The target is an aminotransferase of the DegT/DnrJ/EryC1/StrS family from Pseudomonas viridiflava, and the sequence used here may be just one domain of it. The site spans a helix, the loop and strand that follow it, and part of another helix, mixing hydrophobic side chains with charged ones and exposed backbone.

Target sequence: ALGLARSRNLAAHRERRLDNRTRLLGLLNNPAFRELPLVRHGETNGYSLLLQSVGHDGRQLVHYQQRHGIESDIGKYDNQPLHQMPILTRYHRDCPNAARLLRSLTTVPLHPSLTDDDLHYMAKVLNDYSPN

The binder is an antibody Fv, numbered sequentially along each chain rather than by an antibody convention.

Starting design: VH: EVQLLESGGGLVQPGGSLRLSCAASGFSISKYNMAWVRQAPGKGLEWVSLLYFFLGEKYYADSVKGRFTISRDNSKNTLFLQMNRLRVEDTAVYFCVRLTPQVNPAFGLWGRGTLVTVSS VL: DIQMTQSPSTLSASVGDRVTMTCRASQTIYMALAWYQQKPGKAPKLLIYQADILESGIPSRFSGSGSGTEFTLTISSLQPDDVATYYCQQSSPPYTFGLGTKVEIK

Predicted complex (target, then binder):
């Protein structure tokens, strides 16, 4: 089992990821996408921010962010059945085709090594996004 | 409990100044974008000012630019609106507002408001 | 600035009626829209955000729909407690509100 020092490092990293999430959300302002709502006990663990493209093909946003150096790991969900992705289960009734739902989504990183300048750059890039 | 309480409203003559305060409790204003919204008597809602928590960027409606200043004191958990060169059309109830922590946020938490009357 | 137009300006209905009001934006705002309820003498209260997401603690008889430039707030069965003015708001600075729809009981 991990000692107290390792427990403090894990807690500090989680706190920094949650801080990064809060800071980035506070900077993001682009109606072409939205964050999916969280259920009370289905909250994300803070590793990435999940965004949904509104009214256009979500692959445009994924390609755009990658061109600007913002990785998306949305592809990791391609290998999992929908019923094993609790964050997406809430929205199944609103988008009956799981593949279509996943194609509307992207992720944005929140890892603890992101600097304030990184967050500001990421927000600027995402806020400048315009579909077609 | 989470709440916002405005103070500092009152009667002032045109050309005068007032400073509104908004005391927050149950959360830290250092972690939220905050705004002022006003409502003239019998009228609709008008956004006045926005303070971004992360880098402290400030934005103002055109009707108040150059006359109003939004600020905060994190140690007192308090938001402020300094209103200078007040005009009759600034007469309104002023609400302190906390924005939701979401992309394209909404005004999720409102204070009770404080009345500012500008008249001679 | 994005102009928000609400209709009707006043709406009278009976308790139990389904009530619908609309909000139009002067340009696409996708789904970046919120709805508020304001009772006389009170601060506004958030009902719906991102066009169709119900705020915690708001009764399920309230719902929102729409995207692009046209949005609807629906009260499935009007209650006396729902007498209020309802405002829509687009969610990008400079934030703008509609002029409101006043809901009354016949």
């Amino acid at each position: 089992a991990l000692g107290l020092a390792r427990s403090r490092n894990l807690a500090a990293h989680r706190e920094r990821r949650l801080d990064n999430r809060t800071r980035l959300l506070g900077l993001l302002n682009n109606p072409a996408f939205r964050e999916l709502p969280l259920v009370r006990h289905g909250e994300t663990n803070g590793y990435s921010l999940l965004l949904q493209s509104v009214g256009h093909d979500g692959r445009q946003l994924v390609h755009y962010q990658q061109r600007h150096g913002i990785e998306s790991d949305i592809g990791k969900y391609d290998n999992q059945p929908l019923h094993q992705m609790p964050i997406l289960t809430r929205y199944h009734r609103d988008c009956p085709n799981a593949a279509r739902l996943l194609r509307s989504l992207t992720t944005v990183p929140l890892h603890p090594s992101l600097t304030d300048d990184d967050l500001h750059y990421m927000a600027k890039v995402l806020n400048d996004y315009s579909p077609n | 409990e989470v709440q916002l309480l405005e103070s500092g409203g009152g009667l002032v003559q045109p050309g005068g100044s007032l400073r509104l305060s908004c005391a927050a409790s149950g959360f830290s204003i250092s972690k939220y974008n905050m705004a002022w919204v006003r409502q003239a008597p019998g009228k609709g809602l008008e956004w006045v000012s926005l303070l971004y928590f992360f880098l402290g960027e400030k934005y103002y409606a055109d009707s108040v630019k150059g006359r109003f200043t939004i600020s905060r004191d994190n140690s007192k958990n308090t938001l402020f609106l300094q209103m200078n060169r007040l005009r009759v059309e600034d007469t309104a109830v002023y609400f302190c507002v906390r924005l939701t922590p979401q992309v394209n946020p909404a005004f999720g938490l409102w204070g009770r408001g404080t009345l500012v009357t500008v008249s001679s | 600035d994005i102009q928000m137009t609400q209709s009707p300006s006043t709406l009278s209905a009976s308790v139990g009626d389904r009530v619908t009001m609309t909000c139009r934006a002067s340009q696409t705002i996708y789904m970046a829209l919120a709805w508020y309820q304001q009772k006389p003498g009170k601060a506004p209260k958030l009902l719906i955000y991102q066009a169709d997401i119900l705020e915690s603690g708001i009764p399920s008889r309230f719902s929102g729909s729409g995207s692009g430039t046209e949005f609807t707030l629906t009260i499935s069965s009007l209650q006396p407690d729902d007498v209020a003015t309802y405002y829509c708001q687009q969610s990008s600075p400079p934030y703008t509100f509609g002029l409101g729809t006043k809901v009354e009981i016949k």

Every structure and binding outcome here is predicted, and none has been measured.

In the starting model, heavy-chain Phe53, Phe54 and Leu55 in CDR-H2 lie against the target's helices. Heavy-chain Val103 and Asn104 in CDR-H3 meet the target between Leu28 and Arg34, while the light chain covers target Pro31, Arg34 and Val54. Each variant adds one substitution to the running best, which is initially this starting design.

Changing light-chain serine 92 to isoleucine, in CDR-L3, is computed to be strongly unfavorable. The serine hydrogen-bonds to target Asn29, whereas isoleucine has no hydroxyl and rests against target Pro31 instead. Light-chain Ile53 also loses touch with target Pro37. A branched hydrocarbon probably suits this polar spot poorly, and the starting design stays in place.

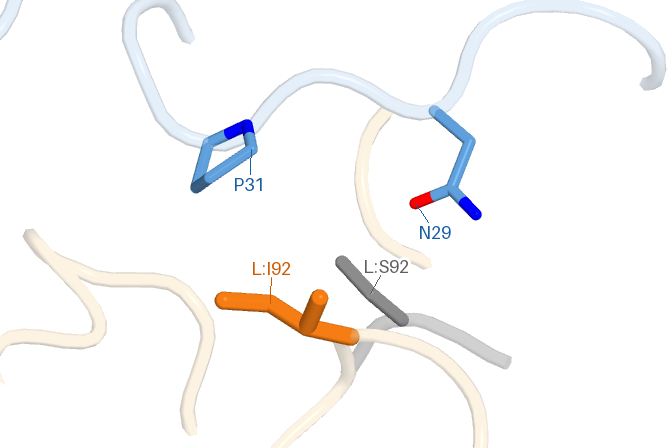
Light-chain serine 92 to isoleucine beside target Asn29 and Pro31, with the old side chain in gray, the new one in orange and target residues in blue. These views use one predicted model apiece and draw its polar contacts as dashes; the text goes by what most predictions agree on, which may be fewer bonds.

Heavy-chain tyrosine 52 to lysine, in CDR-H2, is computed to be favorable. The tyrosine only grazes target Gly26, Leu27 and Asn29, but the lysine hydrogen-bonds to the backbone of Leu27, plausibly because its flexible chain can bring an amino group to an exposed carbonyl. Heavy-chain Val103 and Asn104 gain hydrogen bonds to target Asn29, and Val103 reaches Glu35. The light chain gives up the bond from Ser92 to Asn29, along with the Gln50 hydrogen bond and Asp52 salt bridge to target Arg34. The benefit may therefore reflect the whole rearrangement. This variant becomes the running best, and Lys52 is carried forward.

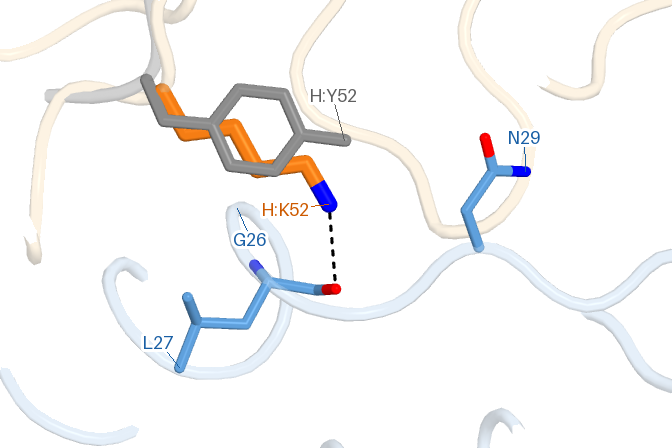
Heavy-chain tyrosine 52 to lysine, with target Gly26, Leu27 and Asn29.

With light-chain tyrosine 95 changed to threonine, in CDR-L3, the computed outcome is essentially unchanged. The tyrosine brushes target Asn29, and the shorter threonine makes no lasting contact. The ring seems to contribute little, and even the loss of the hydrogen bonds from heavy-chain Val103 and Asn104 to Asn29 carries no clear cost. The running best keeps its tyrosine.

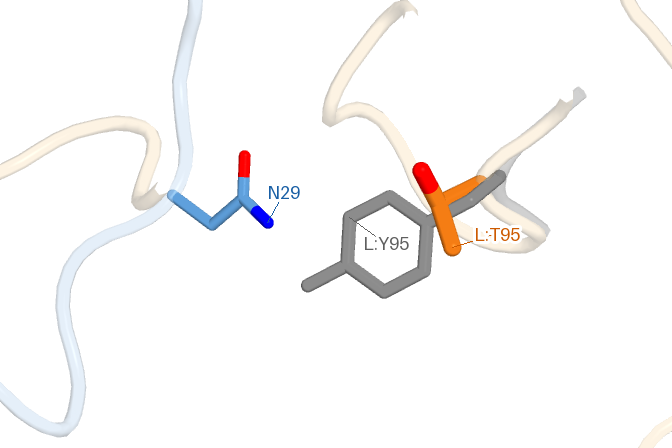
Light-chain tyrosine 95 to threonine, with target Asn29.

The substitution of light-chain tyrosine 30 to threonine, in CDR-L1, is computed to be unfavorable. The tyrosine spreads across target Pro31, Ala32, Val54 and Pro131. Threonine still touches Pro31 and Val54 and adds a hydrogen bond to the Pro31 backbone, and light-chain Asp52 regains its salt bridge to Arg34. These polar gains apparently cannot replace a broad ring on a nonpolar patch, so Tyr30 stays.

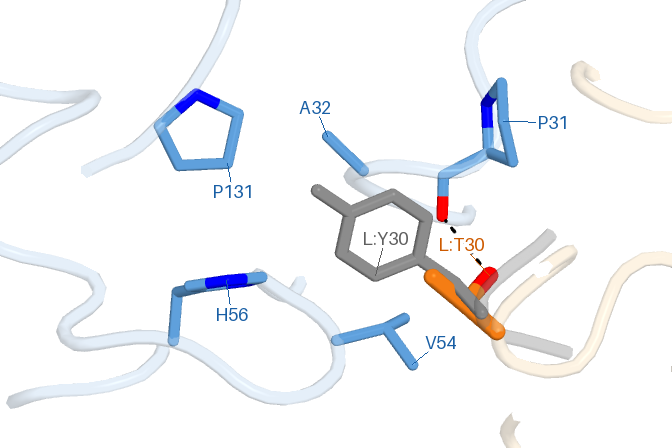
Light-chain tyrosine 30 to threonine, with target Pro31, Ala32, Val54, His56 and Pro131.

Heavy-chain valine 103 to isoleucine, in CDR-H3, comes out neutral in the prediction. Both side chains nestle against target Leu28, Phe33, Arg34 and Glu35, and both residues use their backbone to hydrogen-bond to Asn29. The extra carbon reaches target Leu25 without evident benefit, suggesting that valine already fills the space well enough. Valine is retained.

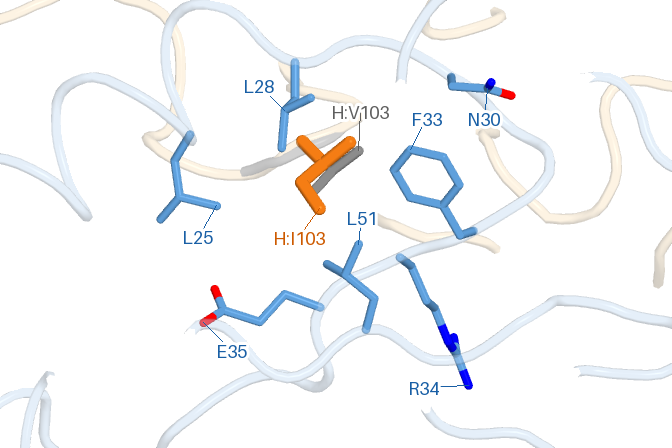
Heavy-chain valine 103 to isoleucine, with target Leu25, Leu28, Asn30, Phe33, Arg34, Glu35 and Leu51.

Changing heavy-chain leucine 55 to isoleucine, in CDR-H2, makes no real computed difference. Leucine lies against target Leu27 and His120, while isoleucine only skims His120. Elsewhere, the light-chain Asp52 salt bridge returns and heavy-chain Val103 loses its backbone bond to Asn29. The leucine's packing may be worth little, or these shifts may offset one another. The running best is unchanged.

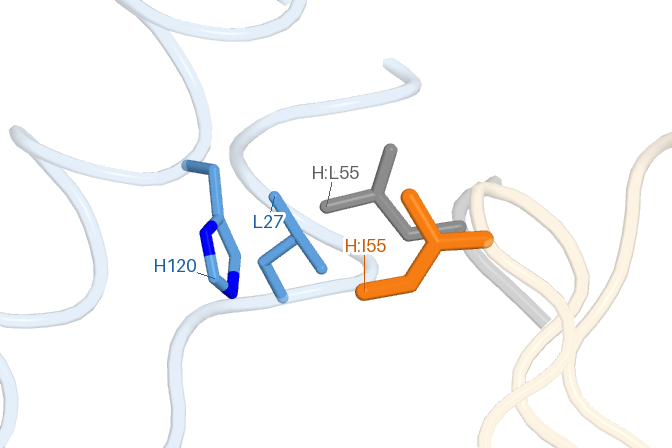
Heavy-chain leucine 55 to isoleucine, with target Leu27 and His120.

For light-chain isoleucine 29 to threonine, in CDR-L1, the prediction is level with the running best. Neither residue does more than graze target Pro31, which may be why a similarly shaped polar side chain is tolerated. Heavy-chain Val103 loses contact with Arg34 and light-chain Ser91 loses a backbone hydrogen bond to Asn29, with no apparent penalty. The substitution is not adopted.

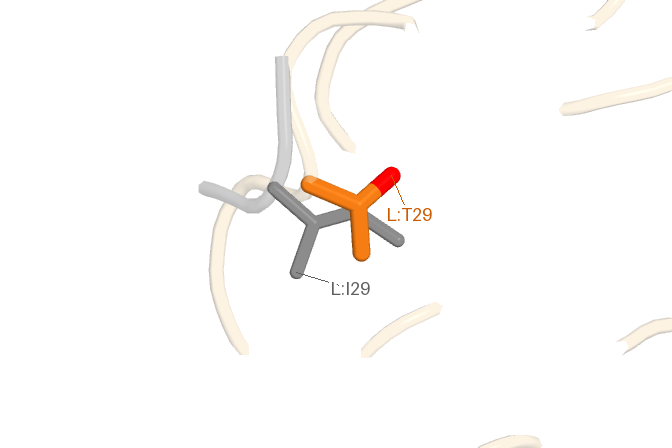
Light-chain isoleucine 29 to threonine, with no target residue near enough to be drawn.

At the same position, light-chain isoleucine 29 to tryptophan is computed to be unfavorable. The large ring makes real contact with target Pro31, light-chain Tyr95 gains a hydrogen bond to Asn29, and the Asp52 salt bridge forms. However, light-chain Tyr30 loses target Pro131 and heavy-chain Leu55 loses target Leu27. Since threonine is tolerated here, the likely problem is bulk that disturbs the loop or the seating of the antibody. Ile29 remains.

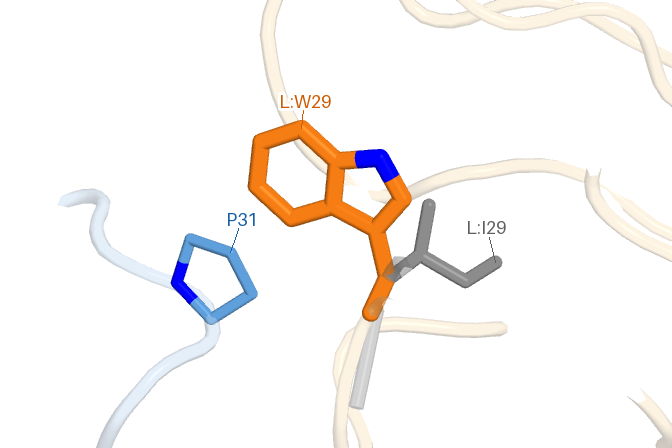
Light-chain isoleucine 29 to tryptophan, with target Pro31.

Heavy-chain phenylalanine 53 to aspartate, in CDR-H2, is computed to be very unfavorable. The phenylalanine lies on target Thr22 and Arg23. One might expect aspartate to pair with that arginine, but it holds no stable contact with the target. The hydrogen bonds from heavy-chain Lys52 to Leu27 and from Val103 to Asn29 vanish, as does the contact of light-chain Tyr30 with Pro131, although the Asp52 salt bridge returns. This stretch of helix appears to offer a surface for packing more than a charge partner, and Phe53 is kept.

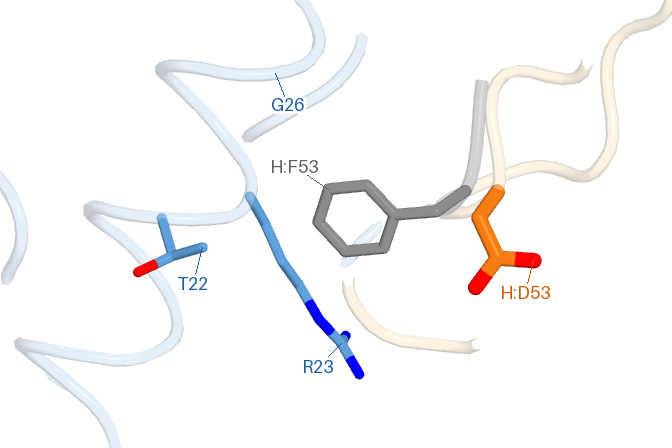
Heavy-chain phenylalanine 53 to aspartate, with target Thr22, Arg23 and Gly26.

Next door, heavy-chain phenylalanine 54 to glutamine gives an unfavorable computed result. The ring bridges the target's helices, touching Arg23 and Leu27 on one and Asp116 and Leu119 on the other. Glutamine hydrogen-bonds to the Arg23 backbone and touches Gly26 and Leu27, but no longer reaches the second helix. Heavy-chain Lys31 and light-chain Gln50 and Asp52 gain polar contacts with target Asp19, Glu35 and Arg34, respectively, while the Lys52 bond and the contact of Tyr30 with Pro131 are lost. Filling the groove with a hydrophobic ring seems to be worth more than those gains, so Phe54 stays.

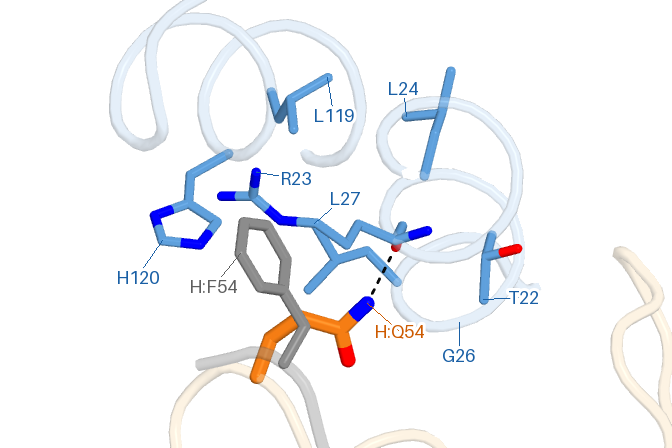
Heavy-chain phenylalanine 54 to glutamine, with target Thr22, Arg23, Leu24, Gly26, Leu27, Leu119 and His120.

A strongly unfavorable prediction follows from heavy-chain asparagine 104 to arginine, in CDR-H3. The asparagine hydrogen-bonds to target Asn29 and to the backbone of Asn30 and Phe33, a job suited to a short amide that both donates and accepts. With arginine, the complex cannot be modelled reliably, so there are no new contacts to read. A long, charged side chain presumably cannot reproduce that close fit, and Asn104 is retained.

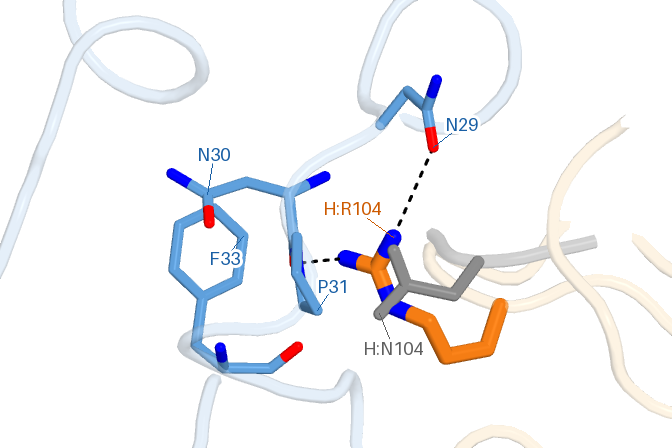
Heavy-chain asparagine 104 to arginine, with target Asn29, Asn30, Pro31 and Phe33.

Heavy-chain leucine 55 to methionine is computed to be neutral. Like isoleucine, methionine gives up target Leu27 and makes only glancing contact with His120. Light-chain Tyr30 also slips off Pro131. Both replacements are tolerated, which suggests that the exact shape of the hydrophobic side chain matters little here. The running best keeps leucine.

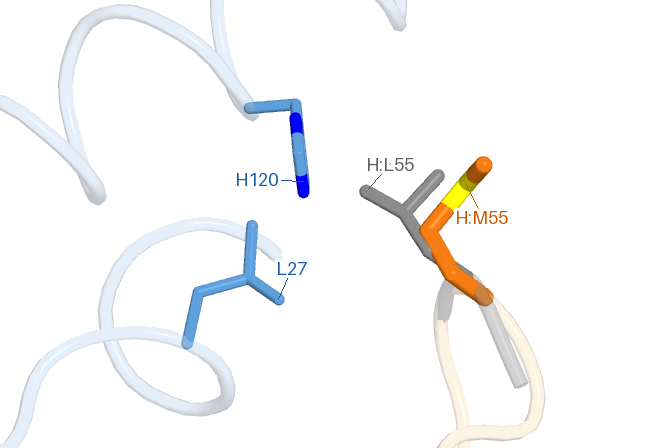
Heavy-chain leucine 55 to methionine, with target Leu27 and His120.

Light-chain alanine 32 to methionine, in CDR-L1, is computed to be highly unfavorable. The alanine's methyl group sits against target Pro31, and with methionine the prediction settles on no trustworthy arrangement of the complex. The simplest inference is that there is no room for a longer side chain. Ala32 stays.

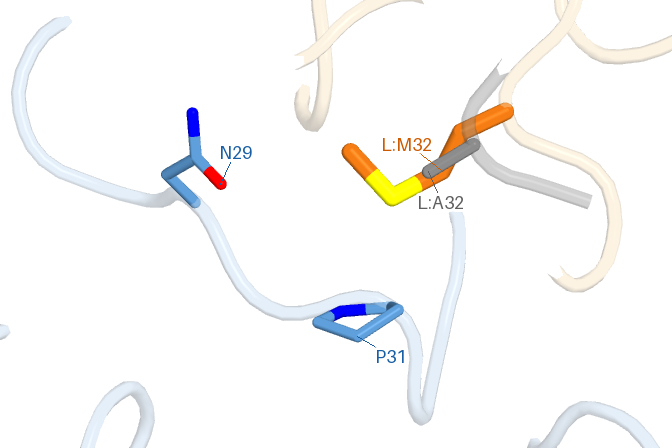
Light-chain alanine 32 to methionine, with target Asn29 and Pro31.

Changing light-chain methionine 31 to glutamate, also in CDR-L1, is computed to be favorable. In the running best, the methionine touches only target Val54. Glutamate preserves that contact and adds a salt bridge to target Arg34, while heavy-chain Val103 gains packing against Asn29 and Asn30. The likely advantage is a charge partner for the arginine at no cost in packing. This variant becomes the running best, carrying both Lys52 and Glu31.

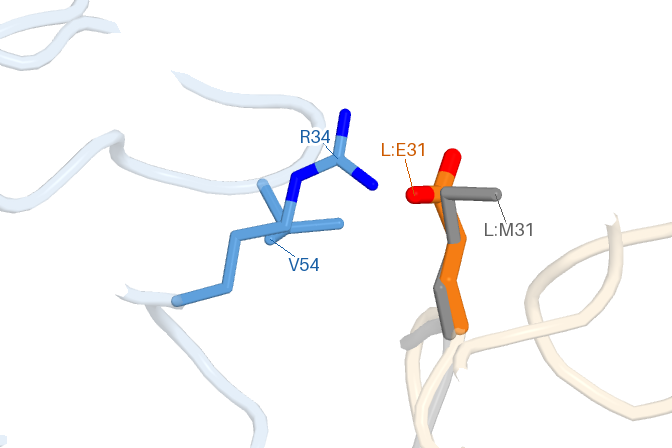
Light-chain methionine 31 to glutamate, with target Arg34 and Val54.

Heavy-chain phenylalanine 53 to threonine is unfavorable in the computation. The ring's contacts with target Thr22 and Arg23 give way to a faint touch on Gly26, and a new hydrogen bond from heavy-chain Lys52 to the Gly26 backbone does not compensate. Because neutral threonine and charged aspartate both fare poorly, the loss of the large nonpolar surface is the probable common cause. Phe53 is kept.

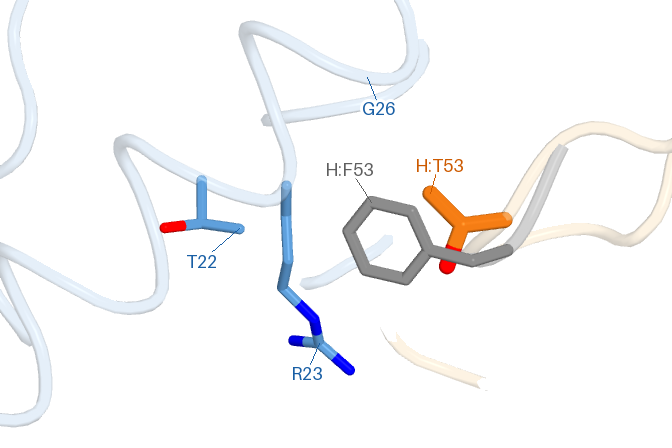
Heavy-chain phenylalanine 53 to threonine, with target Thr22, Arg23 and Gly26.

The best design overall combines heavy-chain tyrosine 52 to lysine with light-chain methionine 31 to glutamate. It is computed to be far more favorable than the starting design, and its interface is modelled with confidence.

Final design: VH: EVQLLESGGGLVQPGGSLRLSCAASGFSISKYNMAWVRQAPGKGLEWVSLLKFFLGEKYYADSVKGRFTISRDNSKNTLFLQMNRLRVEDTAVYFCVRLTPQVNPAFGLWGRGTLVTVSS VL: DIQMTQSPSTLSASVGDRVTMTCRASQTIYEALAWYQQKPGKAPKLLIYQADILESGIPSRFSGSGSGTEFTLTISSLQPDDVATYYCQQSSPPYTFGLGTKVEIK

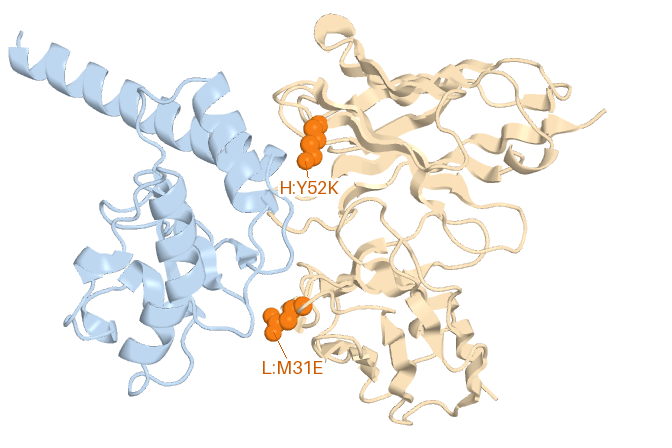
The whole final complex, with the target in pale blue, the binder in pale orange and the side chains that differ from the start as orange spheres.

Against this target, the predictions favor aromatic rings at heavy-chain 53 over target Thr22 and Arg23, at heavy-chain 54 between the helices, and at light-chain 30 on the patch around target Pro31 and Val54. They favor polar groups with well-placed partners: lysine at heavy-chain 52 for the target's Leu27 backbone, asparagine at heavy-chain 104 for the stretch from Asn29 to Phe33, and glutamate at light-chain 31 for Arg34. Valine or isoleucine serves at heavy-chain 103, and heavy-chain 55 and light-chain 95 tolerate the changes tried.

The predictions argue against trading those aromatic rings for smaller polar side chains, and against adding bulk at light-chain 29, 32 or 92 or at heavy-chain 104, all close to target Pro31. An extra contact is not enough by itself, since the light-chain Asp52 salt bridge to Arg34 reappears in several variants that gain nothing overall. The favored changes add a polar contact where the old side chain was doing little, and leave the aromatic packing intact.